A single arginine stands out in this site, a basic side chain on a helical surface otherwise rich in acids and greasy residues. It belongs to an HPt domain-containing protein from Fibrobacter intestinalis, and HPt domains pass phosphate groups along bacterial signalling chains. The binder is an antibody Fv, with heavy-chain residues marked H: and light-chain residues marked L:, each chain numbered sequentially. Every structure here is modelled, and every change in binding is a prediction that nobody has measured.

Target sequence: MLSLLERFLNKFAADRSIYEQLVKSLAEKDAKGALAASHSLKGMTANLSMLKLSELFARQVAFFRTDRFEEASAMMPEIDDEFHRMIVLIEE

Starting binder, the first template: VH: EVQLVESGGGLVQPGRSLTLSCGASGFTFSKNSMHWVRQAPGKGLEWVSGISYHRNDTGYADSVKGRFIISRDNAKNSLYLHMRSLTAEDTALYYCAKDLFEYRSGPMLFGYWGQGTLVTVSS VL: QSVLTQPPSVSAAPGQKVAISCSGSTSKLRIRPISWYQQFPGTAPKLLLYDNNKRPSGIPDRFSGSKSGTSATLGITGLQTGDEAVYFCSTVDHRLKIALFGGGTKLTVL

Structure prediction before any mutation:
Amino acid sequence: MLSLLERFLNKFAADRSIYEQLVKSLAEKDAKGALAASHSLKGMTANLSMLKLSELFARQVAFFRTDRFEEASAMMPEIDDEFHRMIVLIEE
Amino acid sequence: EVQLVESGGGLVQPGRSLTLSCGASGFTFSKNSMHWVRQAPGKGLEWVSGISYHRNDTGYADSVKGRFIISRDNAKNSLYLHMRSLTAEDTALYYCAKDLFEYRSGPMLFGYWGQGTLVTVSS
Amino acid sequence: QSVLTQPPSVSAAPGQKVAISCSGSTSKLRIRPISWYQQFPGTAPKLLLYDNNKRPSGIPDRFSGSKSGTSATLGITGLQTGDEAVYFCSTVDHRLKIALFGGGTKLTVL
Repeated sequence: MLSLLERFLNKFAADRSIYEQLVKSLAEKDAKGALAASHSLKGMTANLSMLKLSELFARQVAFFRTDRFEEASAMMPEIDDEFHRMIVLIEE
Repeated sequence: EVQLVESGGGLVQPGRSLTLSCGASGFTFSKNSMHWVRQAPGKGLEWVSGISYHRNDTGYADSVKGRFIISRDNAKNSLYLHMRSLTAEDTALYYCAKDLFEYRSGPMLFGYWGQGTLVTVSS
Repeated sequence: QSVLTQPPSVSAAPGQKVAISCSGSTSKLRIRPISWYQQFPGTAPKLLLYDNNKRPSGIPDRFSGSKSGTSATLGITGLQTGDEAVYFCSTVDHRLKIALFGGGTKLTVL
């Protein structure tokens, strides 16, 4: 139990760093950087069994890959809401 | 260019009320979480209150909870702080602050700041 | 509630480097992001670093950050007299929806 929780927290810290990179890339209109970050987050959240987040990022990745940057960006209120919900749960 | 202009400060007697305003320009106001941060003379920074961009979720420091109300009017690009039951401990320069990025309700990042409006609570 | 502790002051000569610490009283600081702000006398604070070590546009790379466990560090290399300011660390408590500042560290460049 101790090492499991510790490993989860470390992986979540890495998720947070990539999430910040996603937000930065969107603000800079960097579609390539945003796709890379979103794709990494899809895999990392699936690894942590955060299935709703992983599904949201999969949809966002699909928008980026079909050159639909504005639609990918418009997902951010939903993604932010779910990511914040996970942060609150983890802080318990 | 991001601009945040606070107003409404002044000298007020203890127990009275005051409303601060922050006029915003140079960014899409409705997509940004907004905050009030204060600094008493010669003291450090104290976050006072914040309001999220999409759900109008609000947060308050314990020192002001129940007395202060944060609000926003997206049509007017304006942030407000309604302060009631003021005490000498509320004397400070009040800054309006914008989150660094759009669509952020989690980490509180004070990326842009106004110049502040001074509130003095004295009899 | 959490407290962020900073030394009240640090000093170093021009050209040297300095480290400013920020330590938390709770183990939850391991997962909470740390940001750093610079404040010159009579001016509003300015964001230097966020998410422990990320620089906003316009912040030179001689400002750096790290976090280990419940302690964070702001590093400044190549000190200039213009770096003389107060430096605040900050974090959030997402459950309580509050932000916290450390007490600030006054940097003197001698």

The arginine is the target's Arg16. Around it lie the acids Glu20, Asp80, Asp81 and Glu91, and a hydrophobic strip that includes Val23, Leu26, Met76 and Val88. The starting binder has no reliable modelled placement on this surface, so its own contacts cannot be read. Each step below is compared with the template, meaning the best design so far.

Problem. How would you characterise the impact of H:H54N on the bound state?

Solution. The bound state is predicted to be stabilised, by a large margin, and H:Asn54 enters the template. The position lies in CDR-H2. The old histidine's contacts are unknown, and the new asparagine shows no lasting contact with the target, so the contacts do not explain the gain.

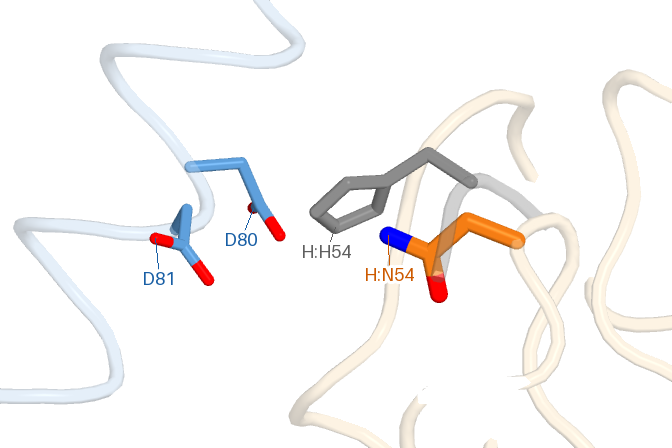
Close-up of H:H54N, with the target's Asp80 and Asp81 drawn. Throughout, dashed lines are the polar contacts of just the one model drawn; the description keeps to bonds found in a majority of the models.

Problem. Does H:K31L/H:R104M leave the binding affinity of the binder intact?

Solution. No, predicted affinity plainly increases, and both replacements are kept. In CDR-H3, H:Arg104 forms salt bridges with the target's Glu20 and Asp80 and lies against Val23. H:Met104 gives up those charges and rests on Tyr19 and Val23. Perhaps a greasy side chain suits this spot better, but H:31, in CDR-H1, changes too. It has no steady contact as either lysine or leucine, and the step does not separate the two.

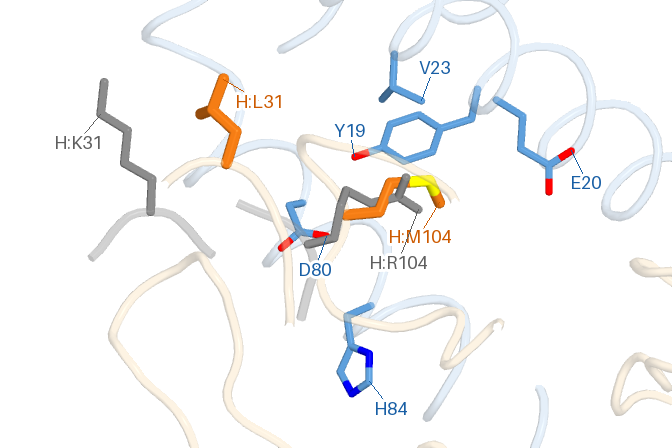
Close-up of H:R104M and H:K31L, with the target's Tyr19, Glu20, Val23, Asp80 and His84 drawn.

Problem. When comparing with the template, could you kindly tell me if the H:Y103M/L:D51W version has improved binding to the target?

Solution. No, binding is predicted to decline sharply, and the template stands. H:Tyr103, in CDR-H3, nestles against the target's Val23, Leu26 and Met76. L:Asp51, in CDR-L2, forms a salt bridge with Arg16, though it also sits near the like-charged Glu20. The variant has no dependable modelled pose, so its new contacts are unknown. Losing the negative charge opposite Arg16 may contribute, but the blame cannot be divided.

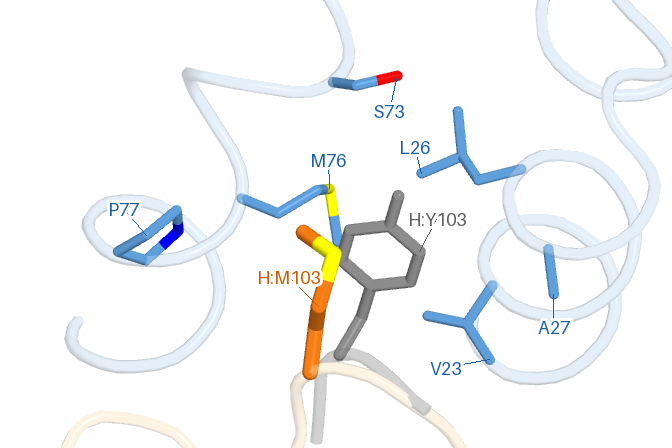
Close-up of H:Y103M, the variant laid onto the earlier design's pose, with the target's Val23, Leu26, Ala27, Ser73, Met76 and Pro77 drawn.

Problem. Would L:K97R be a step backward for this binder?

Solution. No, the prediction is more like standing still, and the template keeps its lysine. In CDR-L3, L:Lys97 only grazes the target's His84, while L:Arg97 lies more fully against it. Both side chains are long and positively charged, which probably explains why so little changes.

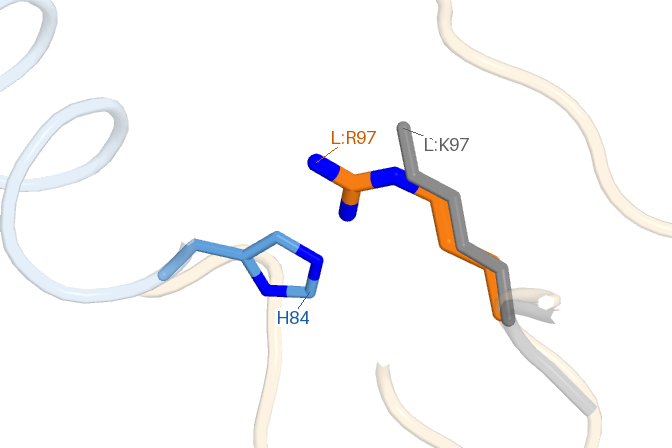
Close-up of L:K97R, with the target's His84 drawn.

Problem. How would you characterise the impact of H:R55H/H:M104K/H:S105R on the bound state?

Solution. The bound state is predicted to be strongly destabilised, and none of the three is kept. In the template, H:Arg55 of CDR-H2 forms a salt bridge with the target's Asp81. In CDR-H3, H:Met104 covers Tyr19 and Val23, and H:Ser105 hydrogen-bonds to Asp80 through both backbone and side chain. The model cannot place the variant with confidence. Trading small serine for bulky arginine may crowd the site, but three changes at once hide the cause.

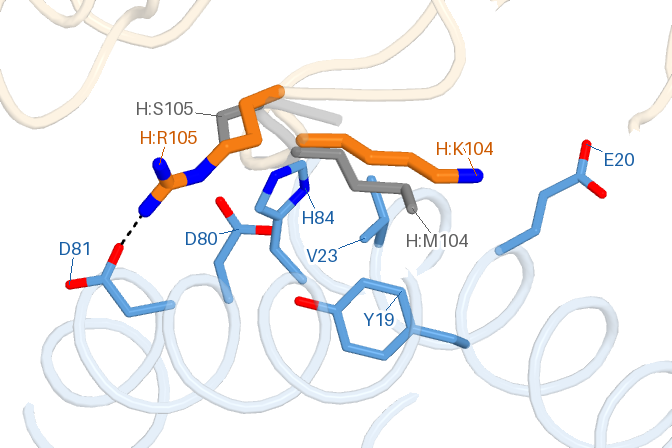
Close-up of H:S105R and H:M104K, with the target's Tyr19, Glu20, Val23, Asp80, Asp81 and His84 drawn.

Problem. Does H:Y53K/H:S105D/L:D51I leave the binding affinity of the binder intact?

Solution. No, predicted affinity drops heavily, and the template is unchanged. H:Tyr53, in CDR-H2, rests on the target's Asp80, the same acid that H:Ser105 hydrogen-bonds. L:Asp51 pairs with Arg16. Once again the variant's pose is too uncertain to read. H:Asp105 would bring a negative charge towards Asp80, and L:Ile51 cannot form a salt bridge. Either could hurt, and neither is tested alone.

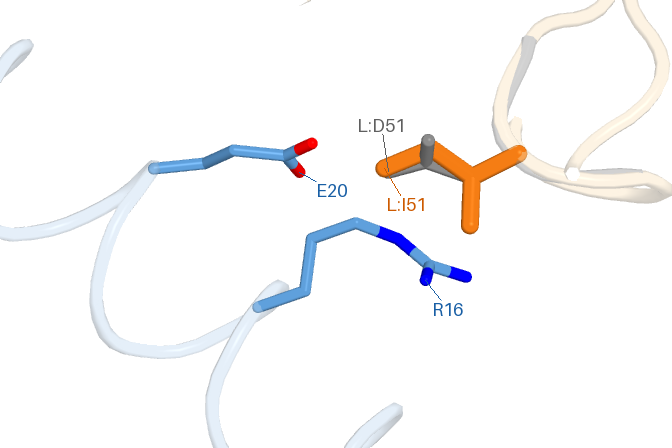
Close-up of L:D51I, the variant laid onto the earlier design's pose, with the target's Arg16 and Glu20 drawn.

Problem. When comparing with the template, could you kindly tell me if the H:N54H/L:D93N/L:R95K version has improved binding to the target?

Solution. Yes, binding is predicted to improve plainly, and all three replacements join the template. H:Asn54 now touches the target's Pro77, hydrogen-bonding to its backbone, and also hydrogen-bonds to Asp81. H:His54 keeps the Pro77 contact and hydrogen-bonds to both Asp80 and Asp81. In CDR-L3, L:Asp93 sits near the like-charged Glu91, and neutral L:Asn93 removes that clash of charge, a plausible help. L:Lys95 rests on Val88 just as L:Arg95 does. The gain belongs to the trio.

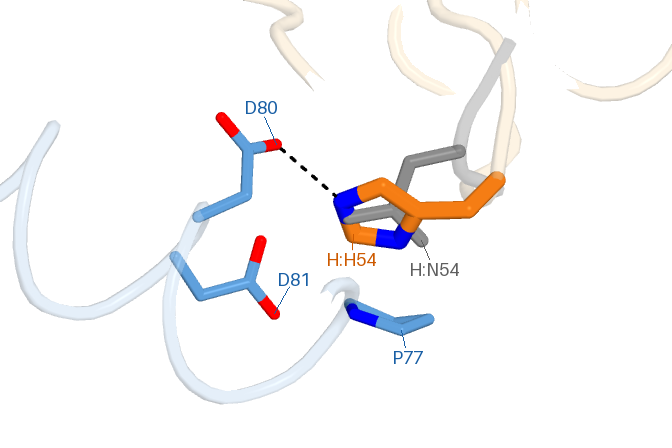
Close-up of H:N54H, with the target's Pro77, Asp80 and Asp81 drawn.

Problem. Would H:Y103A be a step backward for this binder?

Solution. Yes, binding is predicted to worsen greatly, and H:Tyr103 stays. This replacement is tested alone, so the loss is its own. The tyrosine fills space against the target's Val23, Leu26 and Met76, whereas the alanine makes only slight contact with Tyr19, Val23, Met76 and Asp80. The likely reason is size, since alanine is too small to cover the hydrophobic strip. A new hydrogen bond from H:Tyr53 to Asp80 does not make up for it.

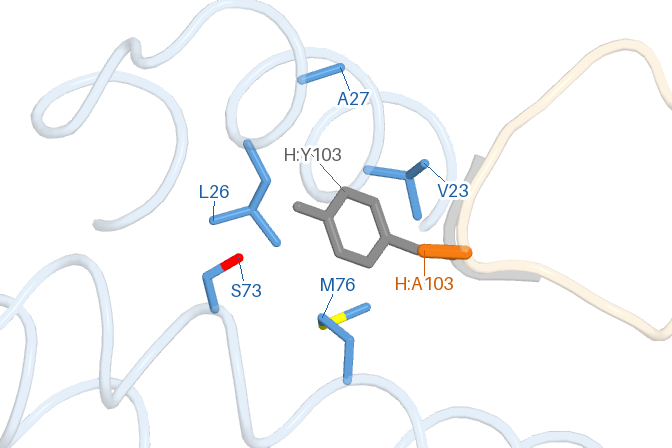
Close-up of H:Y103A, with the target's Val23, Leu26, Ala27, Ser73 and Met76 drawn.

Problem. How would you characterise the impact of H:H54W/H:F101H on the bound state?

Solution. The bound state is predicted to be destabilised, plainly though not drastically, and the template holds. H:Trp54 still touches the target's Pro77 and hydrogen-bonds to Asp81, but loses the bond to Asp80. In CDR-H3, H:Phe101 lies on Glu20 and Val23. H:His101 keeps both contacts, reaches Lys24 and adds a hydrogen bond to Glu20. The lost Asp80 bond may matter, but the pair cannot be separated.

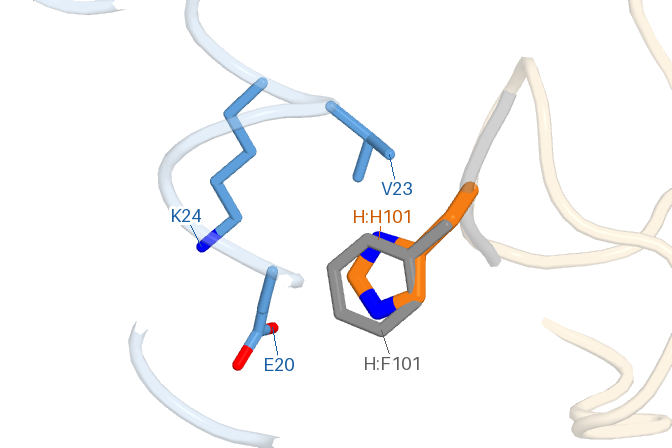
Close-up of H:F101H, with the target's Glu20, Val23 and Lys24 drawn.

Problem. Does H:Y103R/L:R32F/L:D51E leave the binding affinity of the binder intact?

Solution. No, predicted affinity falls steeply, and nothing is carried forward. H:Tyr103 covers the hydrophobic strip, L:Arg32 of CDR-L1 forms a salt bridge with the target's Glu91, and L:Asp51 forms one with Arg16. No trustworthy pose shows what replaces them. A charged arginine is a poor match for greasy surroundings, and phenylalanine cannot pair with Glu91. L:Glu51 keeps its negative charge, yet that does not rescue the combination.

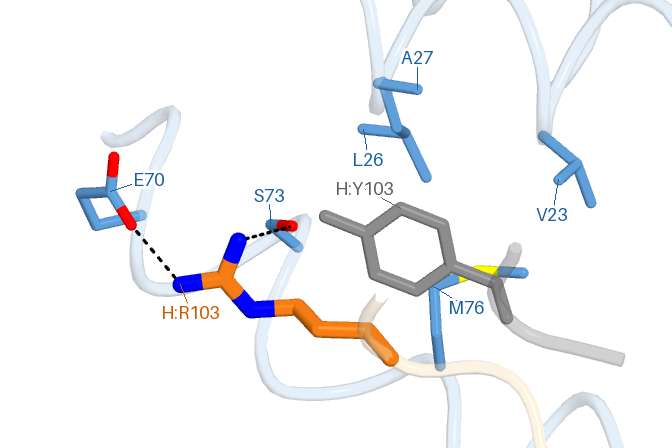
Close-up of H:Y103R, with the target's Val23, Leu26, Ala27, Glu70, Ser73 and Met76 drawn.

Problem. When comparing with the template, could you kindly tell me if the H:Y103F version has improved binding to the target?

Solution. No, binding is predicted to be on a par, and the tyrosine remains. H:Phe103 keeps the contacts with the target's Val23, Leu26 and Met76 and adds Ala27. The two side chains differ only by a hydroxyl, so the aromatic ring probably does most of the work here.

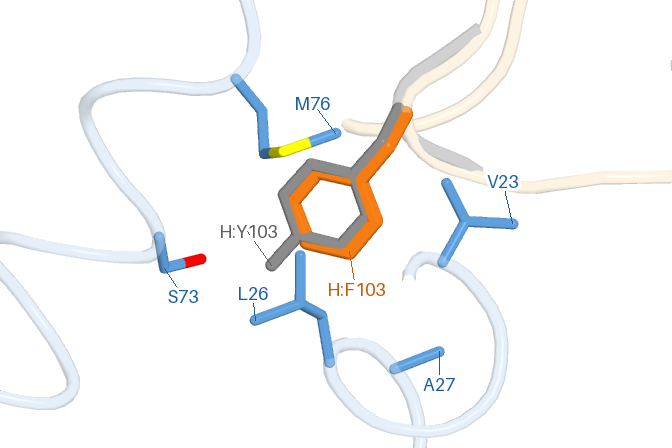
Close-up of H:Y103F, with the target's Val23, Leu26, Ala27, Ser73 and Met76 drawn.

Problem. Would H:F101I/L:Y50I/L:H94A be a step backward for this binder?

Solution. Yes, binding is predicted to worsen greatly, and the template is kept. H:Ile101 still lies on the target's Glu20 and Val23. L:Tyr50, a framework residue, touches and hydrogen-bonds to Glu20, whereas L:Ile50 has no steady contact. In CDR-L3, L:His94 covers His84, Ile87 and Glu91 and hydrogen-bonds to Glu91, while L:Ala94 retains only its backbone bonds to His84 and Glu91. Lost polar side chains on the light chain may be to blame, though the shares are unknown.

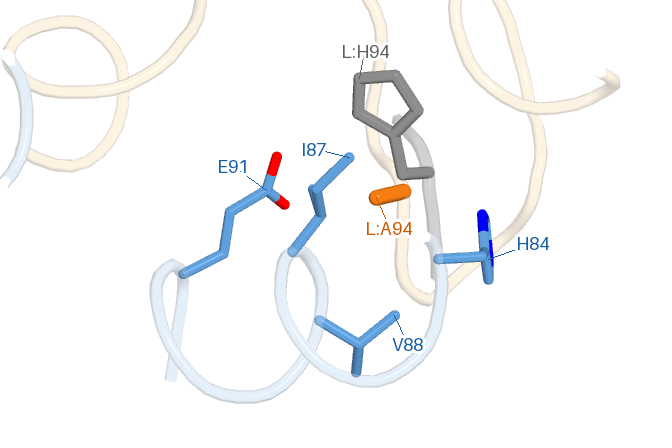
Close-up of L:H94A, with the target's His84, Ile87, Val88 and Glu91 drawn.

Problem. How would you characterise the impact of H:F101Y/H:S105D/L:P33Y on the bound state?

Solution. The bound state is predicted to be strongly destabilised, and all three are dropped. H:Tyr101 keeps the target's Glu20 and Val23 and adds Lys24. H:Asp105 retains the backbone hydrogen bond to Asp80 but sets its own negative charge beside that acid, a likely source of repulsion. In CDR-L1, L:Pro33 makes slight contact with Glu91, while L:Tyr33 moves onto Ala13, Ala14 and Arg16. L:Tyr50 also loses Glu20. No single replacement can be blamed.

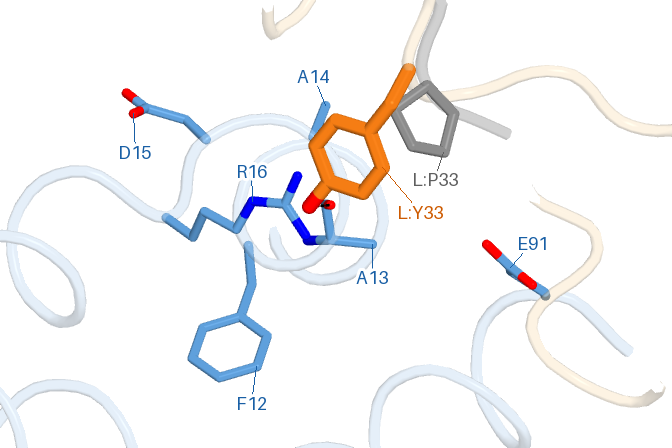
Close-up of L:P33Y, with the target's Phe12, Ala13, Ala14, Asp15, Arg16 and Glu91 drawn.

Problem. Does H:G111A leave the binding affinity of the binder intact?

Solution. Yes, predicted affinity is essentially intact, and the glycine stays in the template. Position H:111, in CDR-H3, has no steady contact with the target before or after. A small methyl group added away from the interface would be expected to matter little.

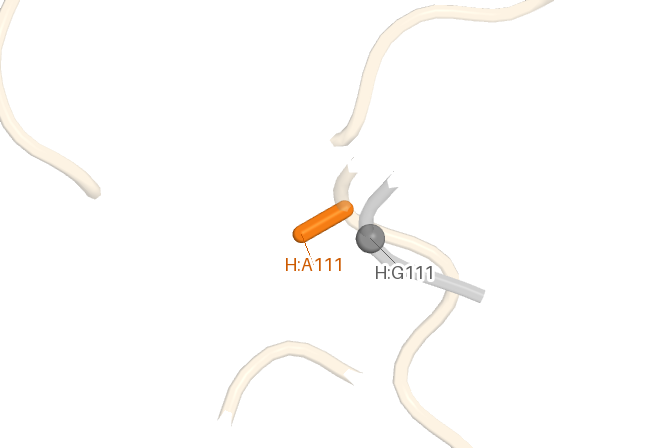
Close-up of H:G111A, with no target residue close enough to be drawn.

Problem. When comparing with the template, could you kindly tell me if the L:K97R version, now tried on the newer template, has improved binding to the target?

Solution. No, binding is again predicted to be on a par, and the lysine stays. As before, arginine lies more fully against the target's His84 than lysine does. With the positive charge unchanged, the extra contact seems to be worth little.

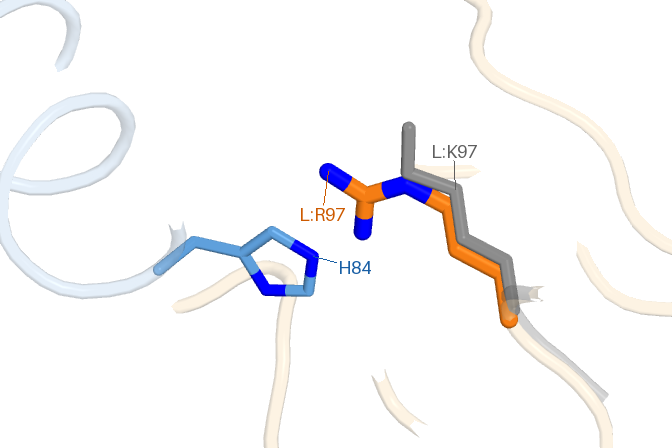
Close-up of L:K97R, with the target's His84 drawn.

Problem. Would H:Y103L/H:S105M/L:D51L be a step backward for this binder?

Solution. Yes, binding is predicted to worsen greatly, and the template survives. The replacements remove the aromatic ring over the target's Val23, Leu26 and Met76, the serine side chain that hydrogen-bonds to Asp80, and the acid paired with Arg16. The variant has no pose firm enough to interpret. Leucine and methionine are greasy but cannot replace the lost polar partners, a reasonable though unproven explanation.

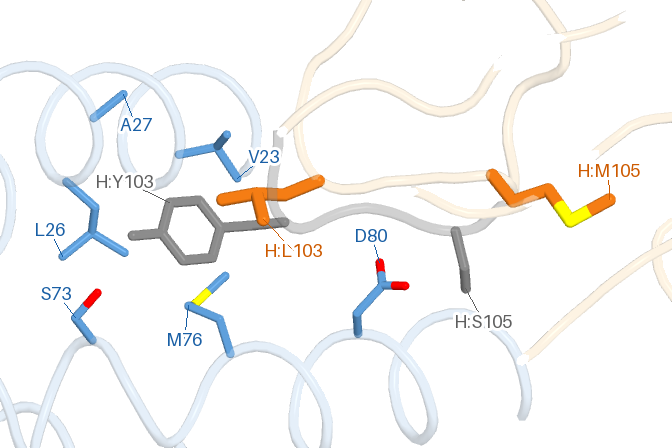
Close-up of H:Y103L and H:S105M, with the target's Val23, Leu26, Ala27, Ser73, Met76 and Asp80 drawn.

The best design overall is therefore the template set by H:N54H/L:D93N/L:R95K. It differs from the starting binder at H:31, H:104, L:93 and L:95, since H:54 has returned to histidine. It is predicted to bind far better than the start, and its modelled interface is confident.

Final binder: VH: EVQLVESGGGLVQPGRSLTLSCGASGFTFSLNSMHWVRQAPGKGLEWVSGISYHRNDTGYADSVKGRFIISRDNAKNSLYLHMRSLTAEDTALYYCAKDLFEYMSGPMLFGYWGQGTLVTVSS VL: QSVLTQPPSVSAAPGQKVAISCSGSTSKLRIRPISWYQQFPGTAPKLLLYDNNKRPSGIPDRFSGSKSGTSATLGITGLQTGDEAVYFCSTVNHKLKIALFGGGTKLTVL

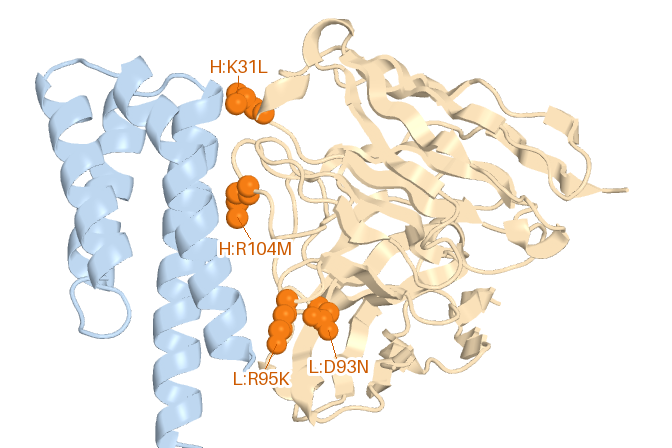
The whole final complex, with the target pale blue, the binder pale orange, and the side chains that differ from the start shown as orange spheres.

What does this target want from a binder? The predictions favor, most clearly, an aromatic side chain at H:103 over Val23, Leu26 and Met76. Tyrosine and phenylalanine serve equally, alanine alone costs a great deal, and methionine, arginine and leucine appear only in combinations that fail. Beside it, methionine at H:104 is favored over arginine, with the caveat that H:31 changes in the same step.

The acids call for polar or basic partners. H:Arg55 pairs with Asp81, H:Ser105 bonds to Asp80, L:Arg32 pairs with Glu91, and L:His94 and L:Tyr50 bond to Glu91 and Glu20. Replacing any of these coincides with a large predicted loss, but always alongside other changes. At H:54, histidine is in the best design, yet asparagine helps in the first step, so the preference depends on the rest of the binder. Arg16 seems to want L:Asp51. Tryptophan, isoleucine, leucine and even glutamate there all accompany failures, though never alone.

It seems wise to avoid adding negative charge near Asp80 or Glu91, shrinking the ring at H:103, and changing several contact residues at once. L:97 accepts lysine or arginine, and H:111 accepts glycine or alanine, so neither looks like a place to seek large gains.